# Fitting a minibinder to the helical face of MobC

The surface we are looking at is a long, mostly helical face of MobC, a mobilisation protein from Bacillota. Leucines and valines run along it, with a tryptophan among them and charged side chains nearby. Our binder, 63 residues long, covers this face with two helices.

Here is the target: MENRTEKITFRVTPSELKIIENKAKESNIKVSEYVRQSSLGKDIIVIRDLEELVKEVNAIGRNLNQLAILCHQGKITCLKLDYVENKLDKVWQSLNLLVIKTKRKRN

And here is the starting binder: SDDEVIRRTEGIIGLIEEVQSLLKELRAGGSEKTPLEIIQAFIAVASEIVIQLKEMIQVVKNQ

The two are predicted to dock like this:
Amino acid sequence: MENRTEKITFRVTPSELKIIENKAKESNIKVSEYVRQSSLGKDIIVIRDLEELVKEVNAIGRNLNQLAILCHQGKITCLKLDYVENKLDKVWQSLNLLVIKTKRKRN
Amino acid sequence: SDDEVIRRTEGIIGLIEEVQSLLKELRAGGSEKTPLEIIQAFIAVASEIVIQLKEMIQVVKNQ
């Protein structure tokens, strides 16, 4: 594994710097690391999307634990079953889109 | 590799379809399983989905 021994230096406008800083913040990494990974074609956006899916599935699991007791006792929680069903479909759609995008990247 | 990401993602889609089927079974209400048993199975598969998603994040980071 090579050490990072080389530097790249370039100038940007103030508005370009603001845009780059915001994108690095969205990815939760340093500006220099964001620029390096973007230039090398790294999958920063895919990682963020996957982390969001982890959070969505965990939230569904917590909601289902709560719903188990209430749904057995009555109908007042039926709206949360619709919510869980809709969120699962959105997760399913997001994963299928990821497959499609990854296949297109190979081409 | 992109092929590994595709393969793992397709596996997770299968797990999602399993939990979607469990949810339909819960709503239909004619199953041999109690509603609580169905929800517990759902939670177990959802936990596996989380594990698989976290493993895929590592695969993508290591490409």

Every structure and every verdict on binding here comes from computation, with no experiment behind it. Each round makes an edit to the current lead, the best design so far, and compares the two.

## Round 1: I16->V

I16->V likely makes the binder tighter than the starting design. In the binder's first helix, isoleucine 16 rests against target V91 and W92. Valine, one carbon smaller, keeps only the tryptophan. So the prediction improves while a contact disappears. Perhaps valine sits more comfortably beside the large ring, though the contacts alone don't explain the gain. We carry V16 forward.

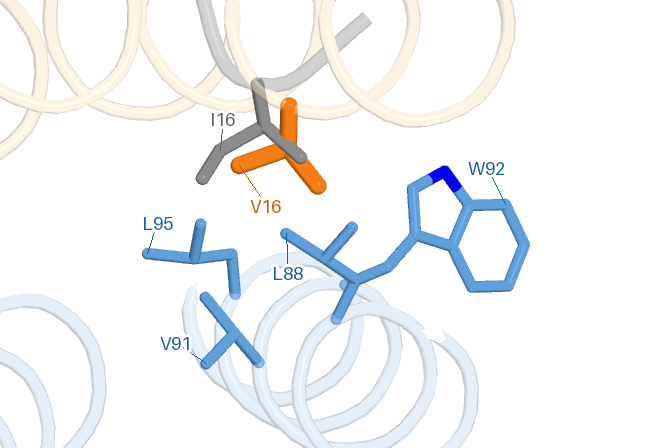
I16->V beside target V91 and W92, with the old side chain gray, the new one orange and target residues blue. The close-ups each come from a single predicted structure, whose polar contacts are dashed; a bond that most other predictions lack is treated as absent in the text.

## Round 2: M56->L

Once M56->L is in the sequence, affinity is predicted to be higher. We are now on the second helix, where methionine and leucine both lie against target L50. With the partner unchanged, one plausible reading is that a shorter, less flexible side chain settles there more easily. L56 joins the current lead.

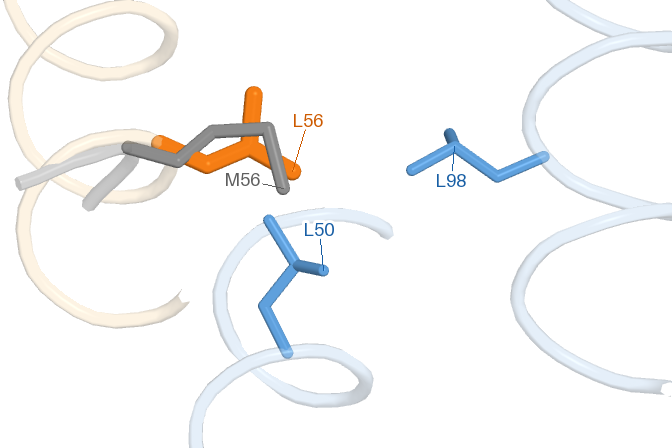
M56->L with target L50 and L98.

## Round 3: L53->F

Carrying L53->F, the binder is expected to bind far worse than the current lead. The binder's L53 meets the target's own L53 and V54. Phenylalanine keeps both and reaches target L50, V91 and L95 as well. Elsewhere, however, binder D2, I39 and K54 lose their respective contacts with target R106, L67 and V54. That suggests the bulky ring wedges into the middle and shifts the whole binder. We keep leucine.

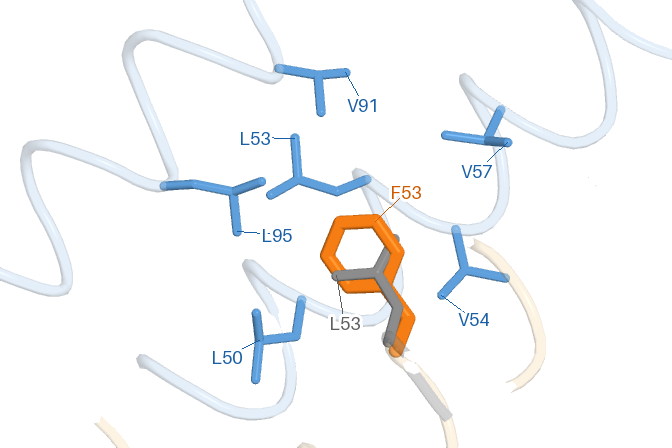
L53->F among target L50, L53, V54, V91 and L95.

## Round 4: E17->A

E17->A likely makes for a looser binder than the current lead. The glutamate, on the first helix, lies along target W92 and hydrogen-bonds to it, a natural pairing for a carboxylate and a tryptophan's ring NH. Alanine has no lasting contact with the target, which may account for the loss. E17 stays.

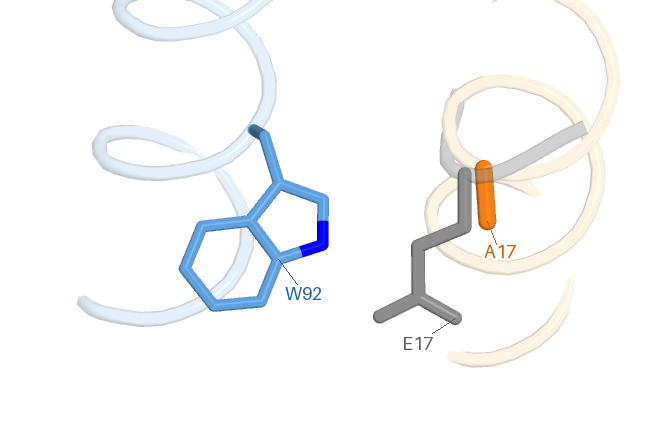
E17->A next to target W92.

## Round 5: F42->M

With F42->M in the sequence, predicted affinity is far higher. Phenylalanine reaches from the second helix to target L64, V84 and L88. Methionine retains only L64, and binder P35 also eases away from target C71. Those losses hardly explain a large gain. My inference is that a flexible hydrophobic chain fits this space better than a rigid ring. M42 goes into the current lead.

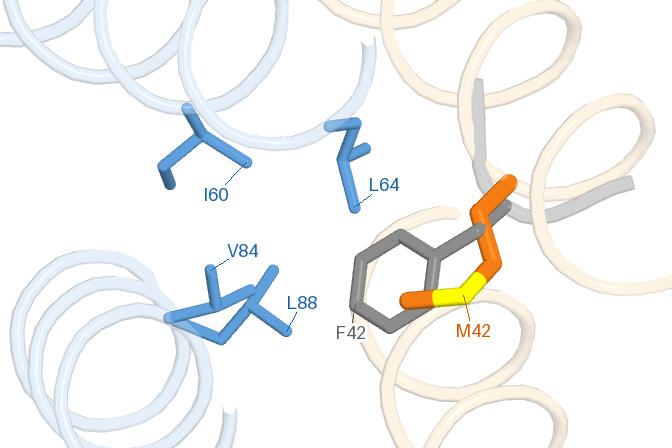
F42->M with target I60, L64, V84 and L88.

## Round 6: E10->Q

Carrying E10->Q, the binder is modelled to bind much like the current lead. On the first helix, E10 forms a salt bridge with target K103. Glutamine has a similar shape without the charge, and only grazes target V99 and K103. The bridge seems to add little, as often happens where water competes for the charges. We stay with E10.

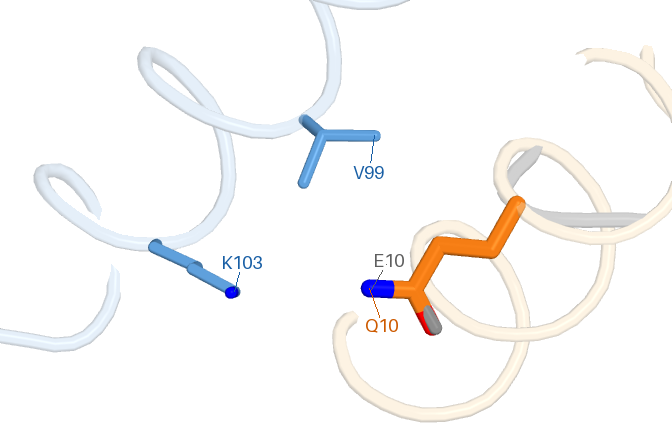
E10->Q near target V99 and K103.

## Round 7: I49->V

I49->V likely leaves the binder neither tighter nor looser. Both side chains reach from the second helix to target V57, and both are branched and hydrophobic, which suits a valine partner. Isoleucine's extra carbon appears dispensable, but with nothing gained, the current lead keeps I49.

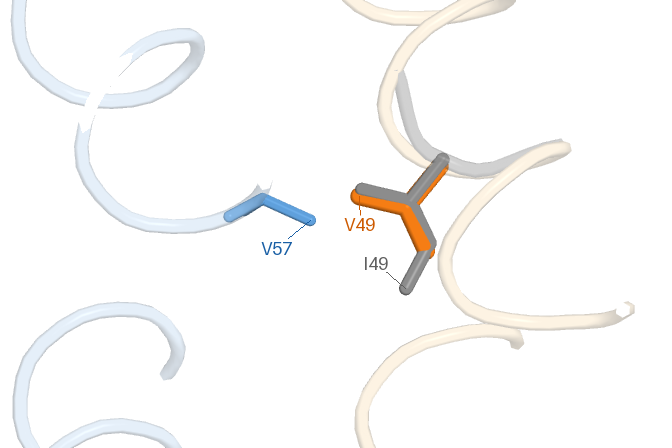
I49->V beside target V57.

## Round 8: V50->A

Once V50->A is in place, computed affinity is essentially unchanged. Binder V50 also leans on target V57, whereas alanine only brushes V57 and N58. Neighbouring binder I49 may cover that target valine well enough to make the loss affordable. The edit is set aside.

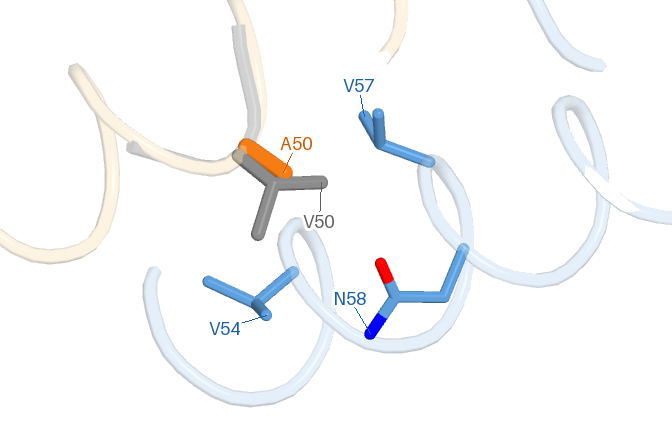
V50->A with target V54, V57 and N58.

## Round 9: E17->A

Carrying E17->A, the binder is this time predicted to bind like the current lead. As in round 4, alanine gives up both the hydrogen bond and the close contact with target W92, so the local picture doesn't explain the different outcome. The current lead now contains M42, and perhaps a better fit there makes this loss easier to absorb. We retain E17.

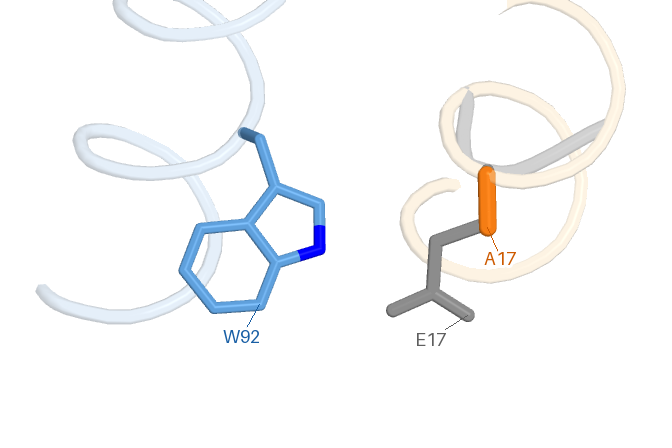
E17->A alongside target W92.

## Round 10: L36->E

L36->E likely makes binding neither stronger nor weaker. Near the beginning of the second helix, leucine sits against the small target residue A68. Glutamate leaves it and makes only glancing contact with target C71 and H72. A charge is probably tolerated because this spot lies at the rim, within reach of water. L36 remains.

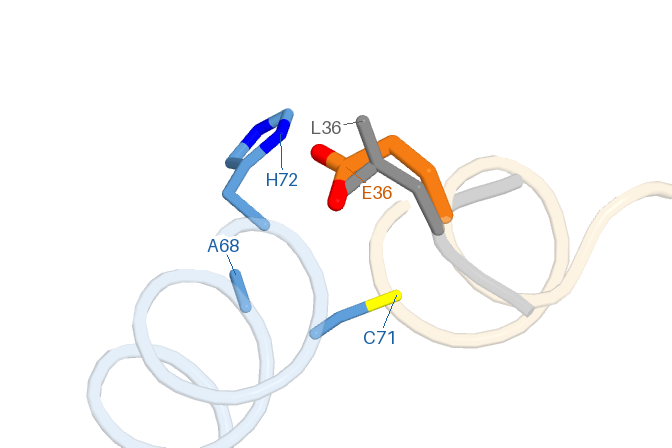
L36->E near target A68, C71 and H72.

## Round 11: L36->N

With L36->N in the sequence, we expect about the same affinity. Asparagine trades leucine's contact with target A68 for a light touch on A68, C71 and H72. A charged and a neutral polar replacement now agree, suggesting that this hydrophobic contact contributes little. The current lead stands.

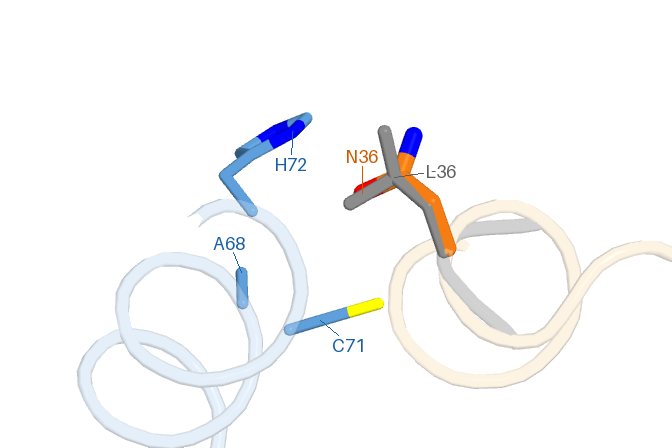
L36->N with target A68, C71 and H72.

## Round 12: D3->E

Carrying D3->E, the binder is computed to bind about as well as the current lead. At the tip of the first helix, aspartate forms a salt bridge with target R106. Glutamate keeps the charge but finds no stable partner. Binder D2 and I6 also lose contact with target R106, and binder V5 with target T102. Apparently this end can loosen at little cost. We keep D3.

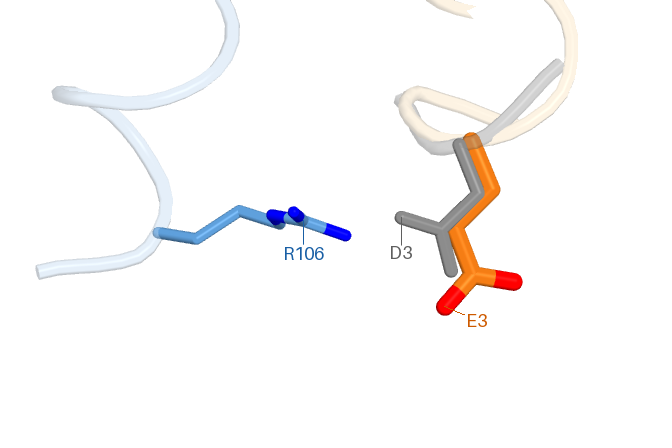
D3->E beside target R106.

## Round 13: E10->I

E10->I likely gives a binder no tighter and no looser than the current lead. The salt bridge to target K103 goes, and isoleucine only skims target V99, probably too lightly for its hydrophobic surface to help. Together with glutamine, this suggests a permissive position. E10 stays in place.

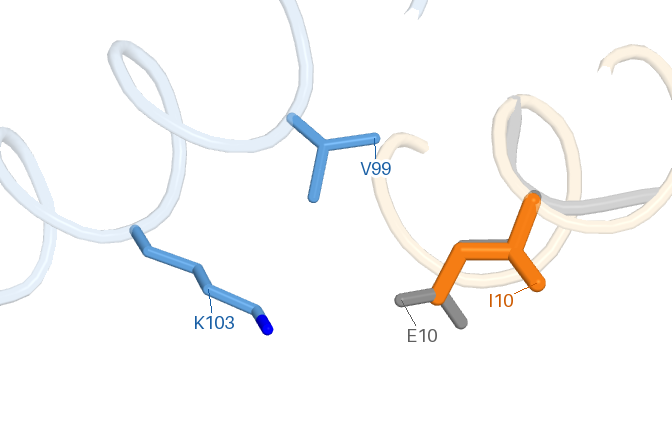
E10->I with target V99 and K103.

## Round 14: P35->D

Once P35->D is in the sequence, modelled affinity holds level. Proline and aspartate each make only faint contact with target C71. Both are common at the start of a helix, which is where this residue sits, so the swap may disturb neither fold nor interface. We leave P35 as it is.

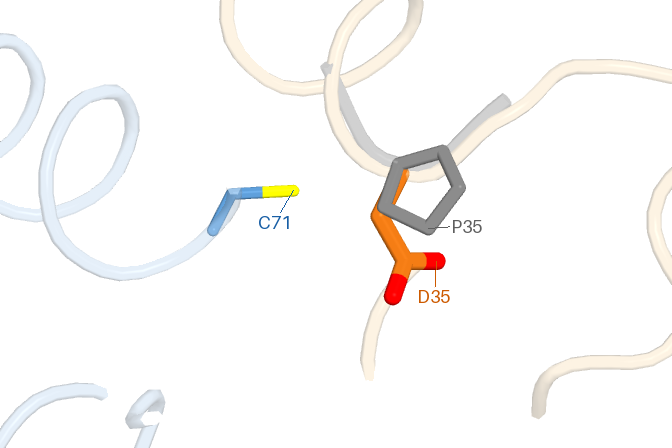
P35->D near target C71.

## Round 15: V16->L

Carrying V16->L, the binder is expected to match the current lead. Valine touches target W92, and leucine adds V91, giving the same partners the original isoleucine has. Leucine and isoleucine are equal in size, so round 1 is unlikely to be a simple matter of smaller being better. Shape may matter, or the edits adopted since. V16 is retained.

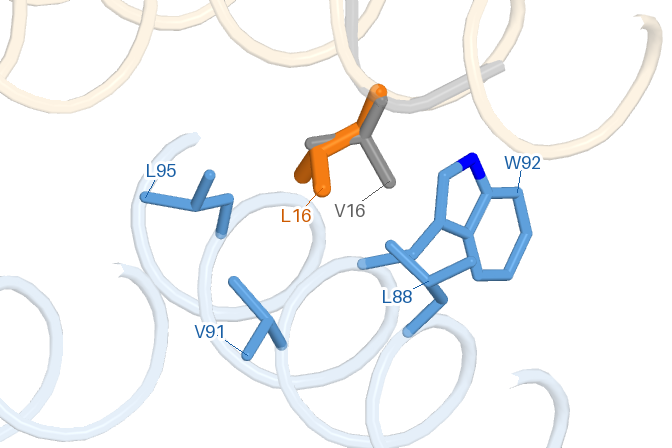
V16->L among target L88, V91, W92 and L95.

## Round 16: R27->Q

R27->Q likely neither tightens nor loosens binding. At the far end of the first helix, arginine lies against target L81 and forms salt bridges with target D82 and E85. Glutamine replaces all this with a hydrogen bond to E85. A neutral polar partner seems to be enough for this acidic patch. We continue with R27.

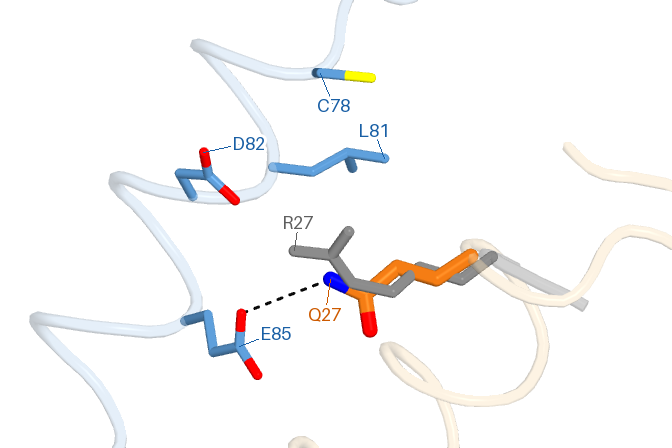
R27->Q with target L81, D82 and E85.

## Round 17: L56->N

With L56->N in place, predicted affinity is about the same. Asparagine meets target L50 as leucine does, while distant binder V5 loses contact with target T102. Since a polar residue serves here, hydrophobicity alone is unlikely to explain round 2. Leucine and asparagine share a branched shape shorter than methionine, which may be what counts. L56 stays.

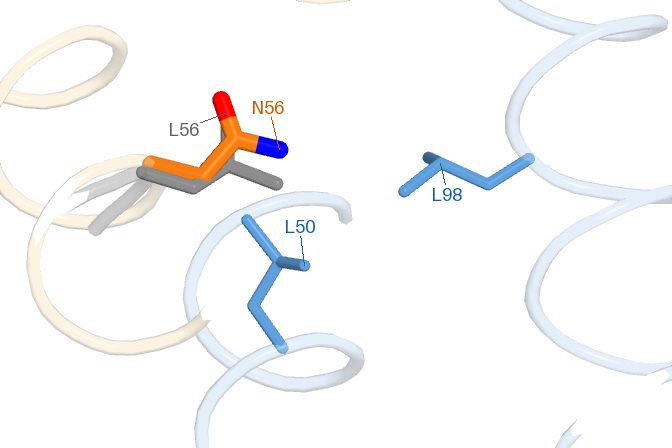
L56->N beside target L50 and L98.

## What MobC wants from a binder

The best design overall carries I16->V + F42->M + M56->L. It is predicted to bind far better than the start, and its interface is modelled with confidence.

Here is its sequence: SDDEVIRRTEGIIGLVEEVQSLLKELRAGGSEKTPLEIIQAMIAVASEIVIQLKELIQVVKNQ

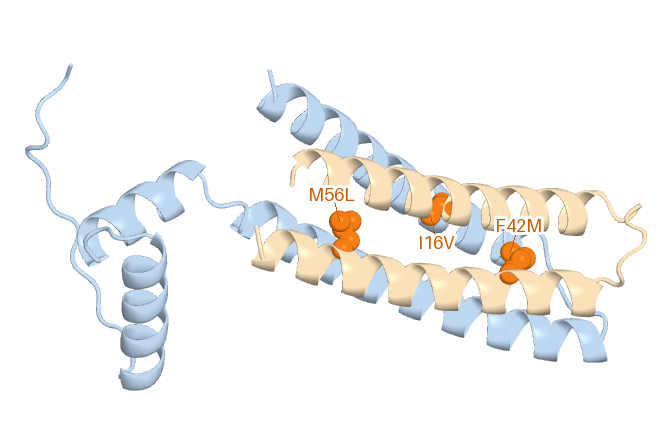
The whole final complex, with the target pale blue, the binder pale orange and the side chains changed by I16->V + F42->M + M56->L as orange spheres.

The predictions favor a long, largely hydrophobic seam of moderately sized side chains. On the binder's first helix, T9, I12, I13, V16, V19 and L23 cover the target from V99 back to L81. On the second, I39, M42, I43, I49, L53, L56, I57 and V60 follow it from C71 back to V46. Many of these are never edited, so their role rests on the modelled structure alone.

Within that seam, the predictions strongly favor flexible methionine over phenylalanine at binder position 42, facing target L64. They favor valine or leucine at 16, beside target W92, and a compact branched residue, leucine or asparagine, at 56, against target L50. Binder position 53 is best left as leucine. Glutamate at 17 is worth keeping for its hydrogen bond, since removing it hurts predicted binding in one setting and gains nothing in the other.

Binder positions 3, 10, 27, 35, 36, 49 and 50 tolerate the replacements tried, at least one at a time, even when a salt bridge is lost. What the predictions argue against most is phenylalanine at 42 or 53. In both places the ring touches more of the target, yet the design with the slimmer side chain is expected to bind far better.